Student: Which surface of the target does this nanobody cover? The target is an archaeal glycosyl transferase family 28 C-terminal domain-containing protein.

Target sequence: MKIFATLGTHPQPMDRLLEKLDELAGKGRLGKESDLFAQTGSCTHHPINFESKALLEARELEQRIKWADLVISHGGAGSIIHALRLKKKLIVVPRLERFGEHTDSHQVELAKAMERENKAIVVYGMDRLEQAIKDAAKFKPNLDSTRKDLVKAVKACLGPKGLGYGLGCGLG

Starting nanobody: QVQLVESGGGLVRTGGSLRLSCAASGSVSSLLSAKWYRQAPGLQREWIATIYRGDYTDYASSVEGRFTGSRENEETVYLYLNNLEPEDTAVYYCEVRLKGSPPRYWGQGTQVTVSS

This is the structural model for those sequences.
Amino acid sequence: MKIFATLGTHPQPMDRLLEKLDELAGKGRLGKESDLFAQTGSCTHHPINFESKALLEARELEQRIKWADLVISHGGAGSIIHALRLKKKLIVVPRLERFGEHTDSHQVELAKAMERENKAIVVYGMDRLEQAIKDAAKFKPNLDSTRKDLVKAVKACLGPKGLGYGLGCGLG
Amino acid sequence: QVQLVESGGGLVRTGGSLRLSCAASGSVSSLLSAKWYRQAPGLQREWIATIYRGDYTDYASSVEGRFTGSRENEETVYLYLNNLEPEDTAVYYCEVRLKGSPPRYWGQGTQVTVSS
Repeated sequence: MKIFATLGTHPQPMDRLLEKLDELAGKGRLGKESDLFAQTGSCTHHPINFESKALLEARELEQRIKWADLVISHGGAGSIIHALRLKKKLIVVPRLERFGEHTDSHQVELAKAMERENKAIVVYGMDRLEQAIKDAAKFKPNLDSTRKDLVKAVKACLGPKGLGYGLGCGLG
Repeated sequence: QVQLVESGGGLVRTGGSLRLSCAASGSVSSLLSAKWYRQAPGLQREWIATIYRGDYTDYASSVEGRFTGSRENEETVYLYLNNLEPEDTAVYYCEVRLKGSPPRYWGQGTQVTVSS
């Protein structure tokens, strides 16, 4: 199974997700034939069990999403829209304020909306990540939305500043 | 003890092809990636390709469309050099990462010479 994980490009690191993925990969718990690649952003952890890059150009990001069977996203609107547009199975691990992981409070609301619409599996705690990856193999997401419908749903979750200041549809 | 074994260099005419290989010996862990570099005399070392797991390869623009990377198995990758030109004459180096291992490993290089 090909897995693309993106931690985004926020200046706040999200090392808890990257470290958990490295642990699971090292213990062989992602499946024997799983291949993982991660965009690490500002994370300080350097994985030893899979390859990574801090930053991807837009073409590289699209190529990695197309390559993947499963996308694991930090909850940024751009990565969510890209994954759903390309009809990928999606796990959203939203950045959380209590860990100092974001300056945009809307990622949790977007994750909740994606879960309600059956478009993604949502994970808040790292203890649930392994099970969510296993569940993703059987997940049948609701993929019948158009790009305009996805943009509209994202705007409804974001405040007046969202798409102009965050990971909104400007990545699309 | 991990050793990196390179092969496939040699002398070829313009328009010819070569297959370079890069293999980690004495290791049971898998390659995470293999980076290919080249260095022509008097020039700086140039990155040319990175072969990842899962049939994914990045290329430098100077070789895209002519060179093809592939993964043979958990320990070996190939770089196919096609439509070679005299400007491709260089020593070709492979740098690998292994799963679960922090160090990167380098080969000694293999000479590619393209004659007109």

Tutor: It covers the target's loop from His46 to Glu51, a strand carrying Asp35 and Phe37, and a helix presenting Glu60, Gln63, Arg64 and Trp67. Numbering is sequential along each chain, with no antibody scheme, and every swap is in the nanobody. All structures and binding outcomes here are computed, not measured.

Student: In CDR2, Asp58 sits near the target's like-charged Glu60; in CDR3, Ser101 grazes its Ile48. Is the mutant with Asp58 to Leu and Ser101 to Thr predicted to bind more strongly?

Tutor: No, it is predicted to bind far more weakly, with no reliable pose. The old contacts don't explain why.

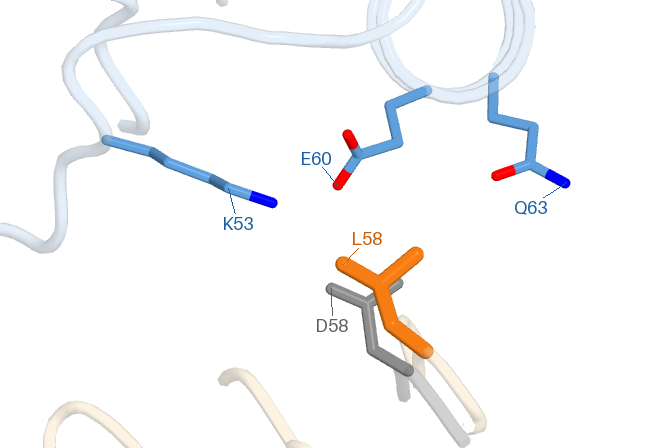
Asp58 to Leu, with the old side chain gray, the new one orange, and target Lys53, Glu60 and Gln63 blue. Only one of the repeated predictions is pictured each time, with dashes for its possible hydrogen bonds; the description keeps to bonds found in a majority of the models.

Student: Tyr52 packs against target Phe37 and Glu51. Arg97, in CDR3, forms a salt bridge with that glutamate and hydrogen-bonds to target Pro47's backbone. True or false: Tyr52 to Phe with Arg97 to Glu would favor binding.

Tutor: False; it is predicted to disfavor binding greatly. No clear interface emerges, plausibly because repulsion replaces the salt bridge.

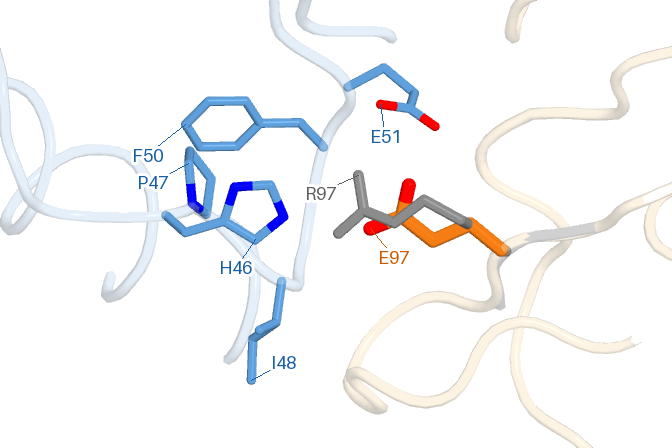
Arg97 to Glu, overlaid on the earlier pose, with target Pro47 and Glu51.

Student: Ser33, in CDR1, hydrogen-bonds to target Glu51, which Tyr52 also touches. Does Ser33 to Gly with Tyr52 to Val do anything to binding?

Tutor: Yes, it sharply weakens predicted binding. The placement becomes uncertain, perhaps because both side chains shrink away from that glutamate.

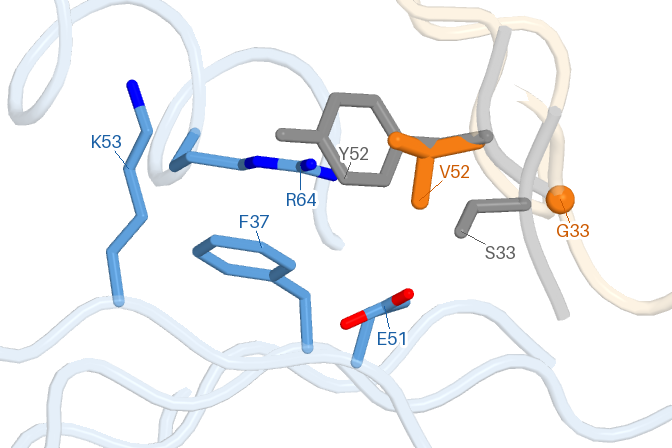
Ser33 to Gly and Tyr52 to Val, overlaid beside target Phe37 and Glu51.

Student: Arg53 pairs with target Asp35, as Arg97 does with target Glu51. Would Arg53 to Pro with Arg97 to Lys be affinity-maturing?

Tutor: No, predicted affinity erodes badly, leaving no dependable pose. Proline removes a charge, and lysine may not reproduce arginine's hydrogen bonds.

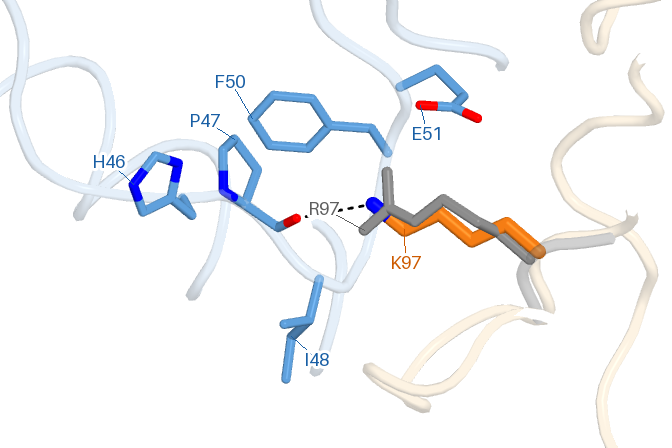
Arg97 to Lys, with target Pro47 and Glu51.

Student: Tyr56 hydrogen-bonds to target Gln63 and lies against target Arg64 and Trp67. Label Tyr56 to Gly, with the salt-bridging Arg53 to Lys, as gain, loss or neutral.

Tutor: A large predicted loss, without a settled interface. Removing the ring probably uncovers the target's helix, though the lysine may contribute.

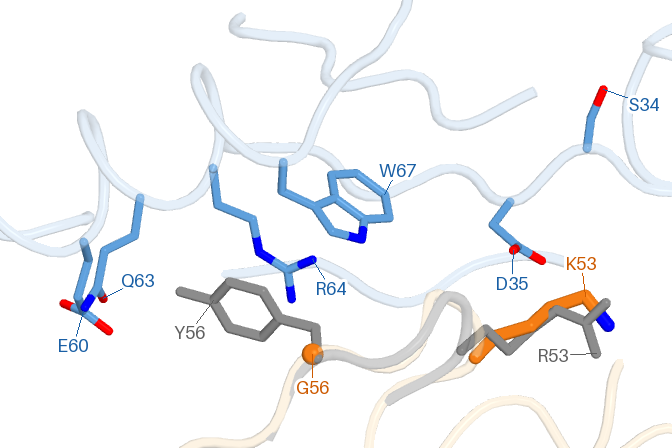
Tyr56 to Gly and Arg53 to Lys, overlaid beside target Asp35, Gln63 and Trp67.

Student: What is the net effect of Ser33 to Arg, beside target Glu51, and Tyr56 to Asp, against that helix?

Tutor: A heavy net loss in modelled binding, and no trustworthy pose. Arginine may be too bulky despite its complementary charge, and aspartate lacks the ring's packing surface.

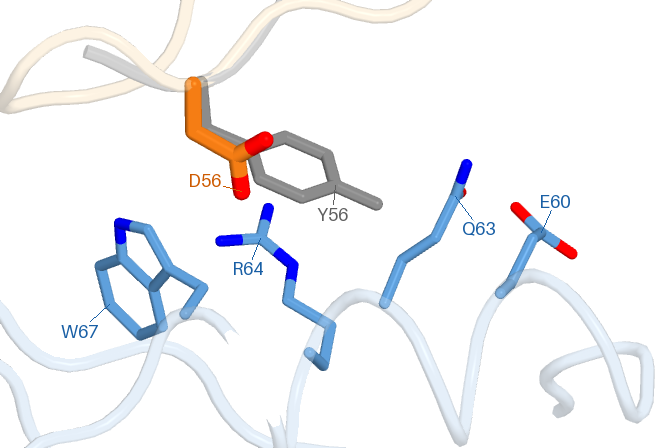
Tyr56 to Asp, overlaid beside target Glu60, Arg64 and Trp67.

Student: Leu32 rests on target Asn49 and Phe50, while Gly54's backbone hydrogen-bonds to target Asp35 and Trp67. Is Leu32 to Val with Gly54 to Trp predicted to bind more strongly?

Tutor: No, much weaker binding is expected. The contacts are unresolved, but tryptophan may not fit where glycine approaches so closely.

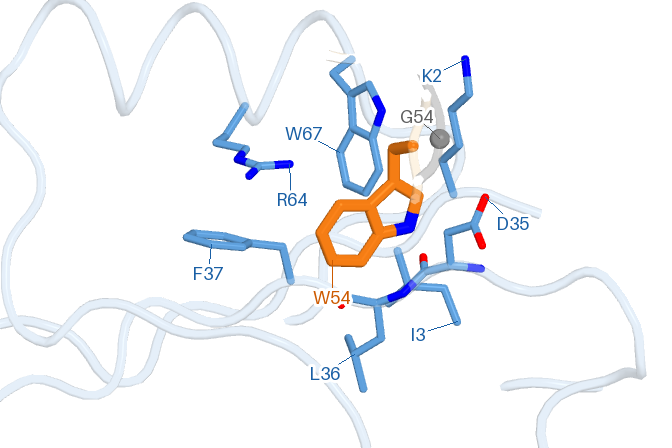
Gly54 to Trp, overlaid beside target Asp35, Phe37 and Trp67.

Student: Leu32 and Ser33 together cover the target's Asn49 to Glu51 stretch. True or false: Leu32 to Ile with Ser33 to Val would favor binding.

Tutor: False; predicted binding falls steeply, with no convincing placement. Valine lacks serine's hydroxyl, and two side chains branching near the backbone may distort CDR1.

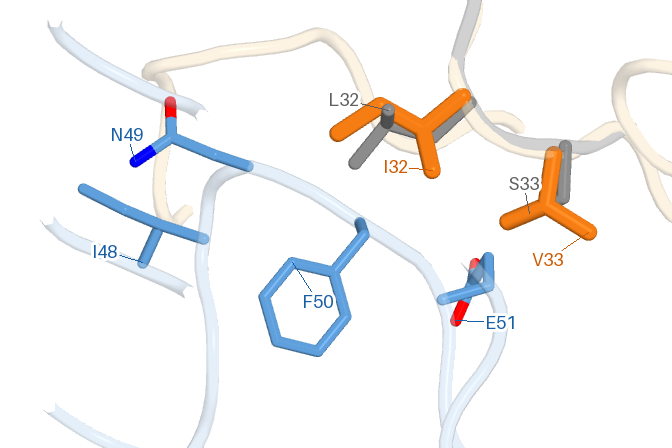
Leu32 to Ile and Ser33 to Val, overlaid beside target Asn49, Phe50 and Glu51.

Student: The start is still the best design so far, with Tyr56 bonded to target Gln63 and Asp58 near target Glu60. Does Tyr56 to Phe with Asp58 to Leu do anything?

Tutor: Yes, it strengthens predicted binding, and both swaps carry forward. Phe56 loses the hydrogen bond but still lies against target Gln63, Arg64 and Trp67, while Leu58 meets target Glu60. Trading repulsion for packing may help, but Leu58 also appears in a losing mutant, so neither swap earns sole credit.

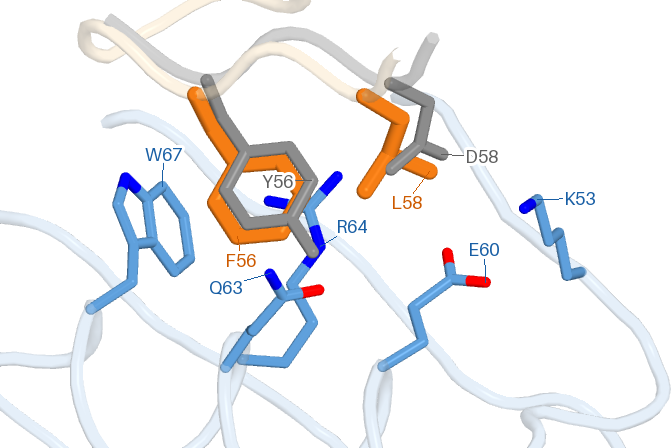
Tyr56 to Phe and Asp58 to Leu, with target Glu60, Gln63, Arg64 and Trp67.

Student: Ser101 and Pro102 only brush target Ile48. Would Ser101 to Thr with Pro102 to Leu be affinity-maturing?

Tutor: Yes, predicted affinity matures, making this the best design so far. Thr101 still just skims target Ile48, whereas Leu102 nestles against target His46 and Ile48, plausibly burying more surface. Leu58 and Thr101, so poor as a pair on the starting design, are now both kept, which suggests their surroundings matter.

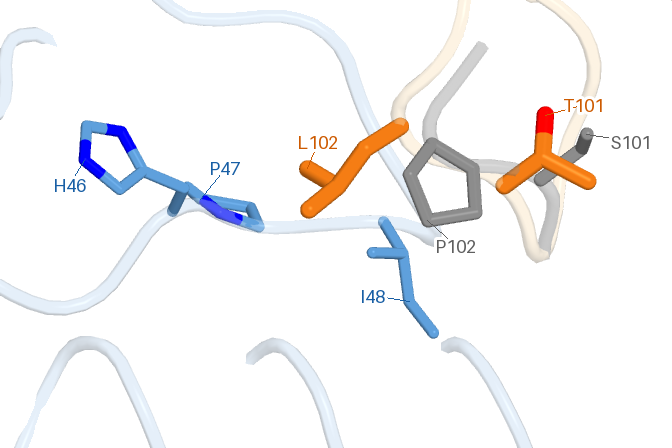
Ser101 to Thr and Pro102 to Leu, with target His46, Pro47 and Ile48.

Student: In that design, Ser33 still bonds to target Glu51, and Tyr52 touches target Phe37 and Glu51. Label Ser33 to Val with Tyr52 to Asn as gain, loss or neutral.

Tutor: A large predicted loss. No firm pose remains, probably because serine's hydroxyl and tyrosine's ring disappear together.

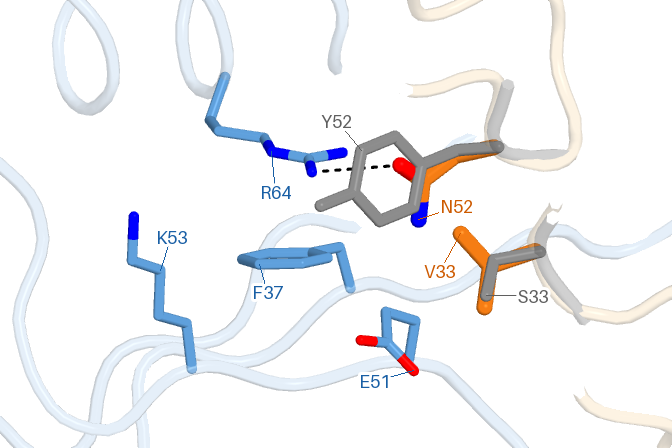
Ser33 to Val and Tyr52 to Asn, with target Phe37 and Glu51.

Student: Arg53 pairs with target Asp35, and Gly100 hydrogen-bonds backbone to backbone with target Ile48. What is the net effect of Arg53 to Lys with Gly100 to Trp?

Tutor: A severe net loss in computed binding, with the interface undefined. Lysine keeps the charge but changes the geometry, and tryptophan may disturb the backbone pairing.

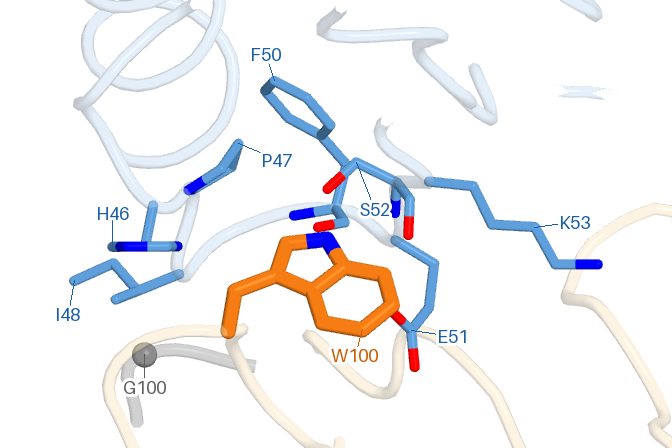
Gly100 to Trp, overlaid beside target Pro47, Ile48 and Phe50.

Student: Gly54's backbone now bonds to target Trp67, and Gly100's to target Ile48. Is Gly54 to Asp with Gly100 to Tyr predicted to bind more strongly?

Tutor: No, it is predicted to bind far more weakly and cannot be placed reliably. Both sites may need glycine's smallness or flexibility, and the new aspartate could repel target Asp35.

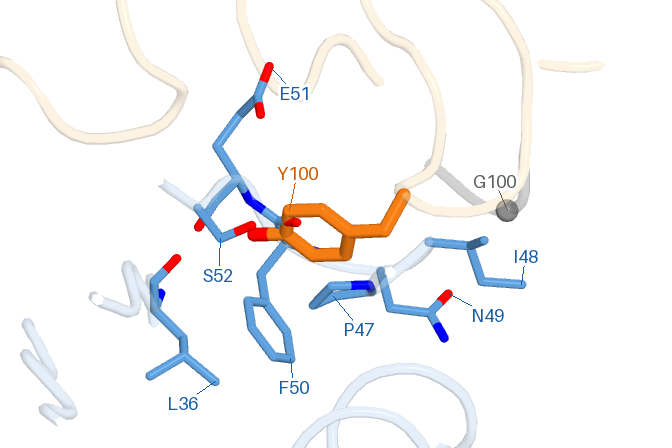
Gly100 to Tyr, overlaid beside target Ile48, Asn49 and Phe50.

Student: Leu32 touches target Asn49, Phe50 and Glu51, and Tyr52 leans on target Phe37 and Glu51. True or false: Leu32 to Phe with Tyr52 to Arg would favor binding.

Tutor: False; expected binding is much worse, with no credible pose. Phenylalanine may crowd the target's loop, while flexible arginine may replace the aromatic packing poorly.

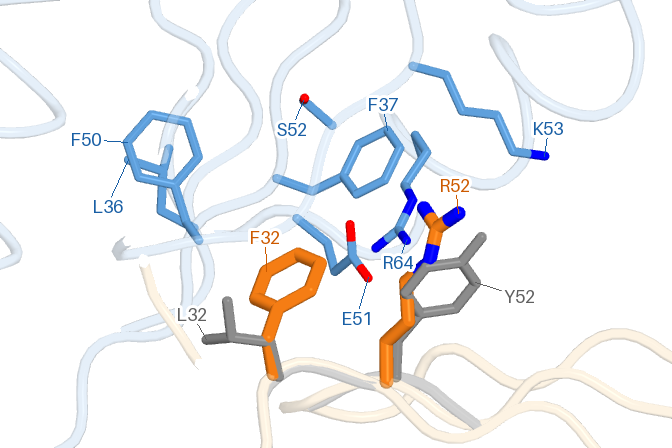
Leu32 to Phe and Tyr52 to Arg, overlaid beside target Phe37, Phe50 and Glu51.

Student: Ser33 bonds to target Glu51, while Leu98 hardly reaches target Ile48. Does Ser33 to Tyr with Leu98 to Phe do anything?

Tutor: Yes, it greatly weakens modelled binding. The new contacts are uncertain, but tyrosine probably holds its hydroxyl too far out to stand in for serine.

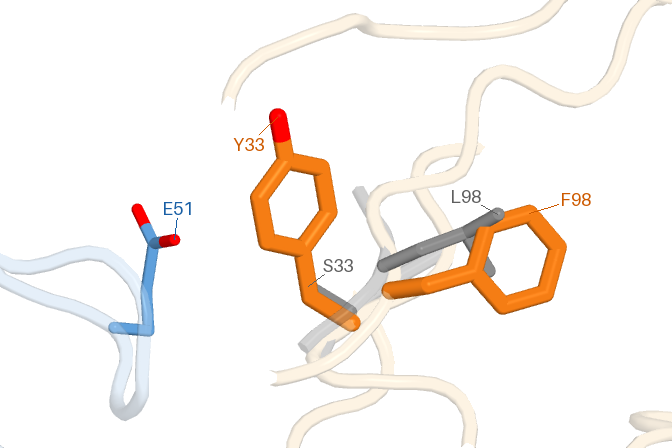
Ser33 to Tyr and Leu98 to Phe, with target Glu51.

Student: Gly54 bonds to target Trp67, and Phe56 lies along the same helix. Would Gly54 to Pro with Phe56 to Tyr be affinity-maturing?

Tutor: No, predicted affinity erodes sharply, and no clear pose survives. Tyr56 fits the starting interface, so suspicion falls mainly on proline, which restricts the backbone and lacks an amide hydrogen.

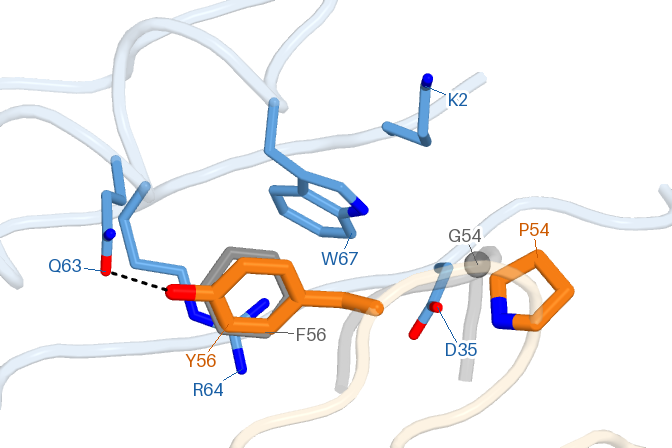
Gly54 to Pro and Phe56 to Tyr, with target Asp35, Gln63 and Trp67.

Student: Arg53 pairs with target Asp35, and Phe56 covers target Gln63, Arg64 and Trp67. Label Arg53 to His with Phe56 to Tyr as gain, loss or neutral.

Tutor: A large predicted loss, without a dependable interface. Histidine is shorter and mostly uncharged, so it probably gives up the salt bridge, though the tyrosine may also cost something.

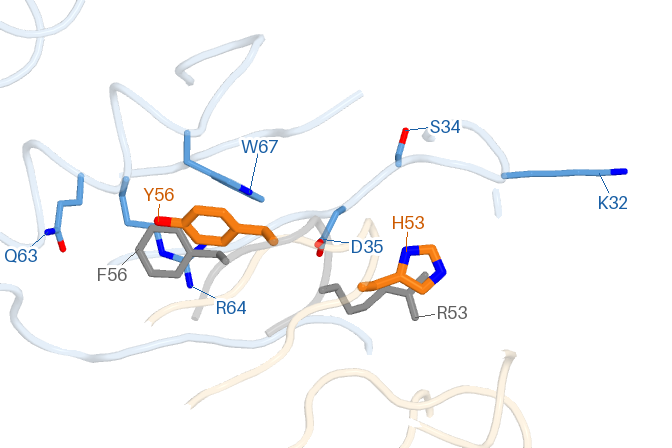
Arg53 to His and Phe56 to Tyr, with target Asp35, Gln63 and Trp67.

Student: Which design is best overall?

Tutor: The one combining Tyr56 to Phe, Asp58 to Leu, Ser101 to Thr and Pro102 to Leu. It is predicted to bind far better than the start, with a confidently modelled interface.

Its sequence: QVQLVESGGGLVRTGGSLRLSCAASGSVSSLLSAKWYRQAPGLQREWIATIYRGDFTLYASSVEGRFTGSRENEETVYLYLNNLEPEDTAVYYCEVRLKGTLPRYWGQGTQVTVSS

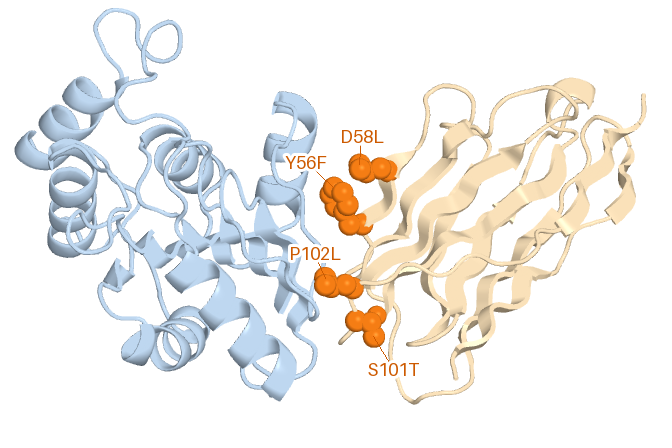
The whole final complex, with the target pale blue, the nanobody pale orange and the changed side chains as orange spheres.

Student: What does this target want from a binder?

Tutor: The predictions favor positive partners for two of its acids: nanobody Arg53 for target Asp35, and nanobody Arg97 for target Glu51, joined by Arg104 in the final design. Around that glutamate they favor the nanobody's small hydrogen-bonding Ser33, aromatic Tyr52 and aliphatic Leu32. Nanobody Gly54 and Gly100 supply backbone hydrogen bonds, and its untested Lys99 bonds to target Ala25's backbone.

The predicted gains come with nonpolar packing: Phe56 and Leu58 on the target's helix, and Leu102 on its loop. Because the swaps come in pairs, individual preferences remain inferences. Still, the predictions argue against replacing those glycines, exchanging Arg53 or Arg97 even for lysine, altering Ser33, or stripping the rings from nanobody positions 52 and 56.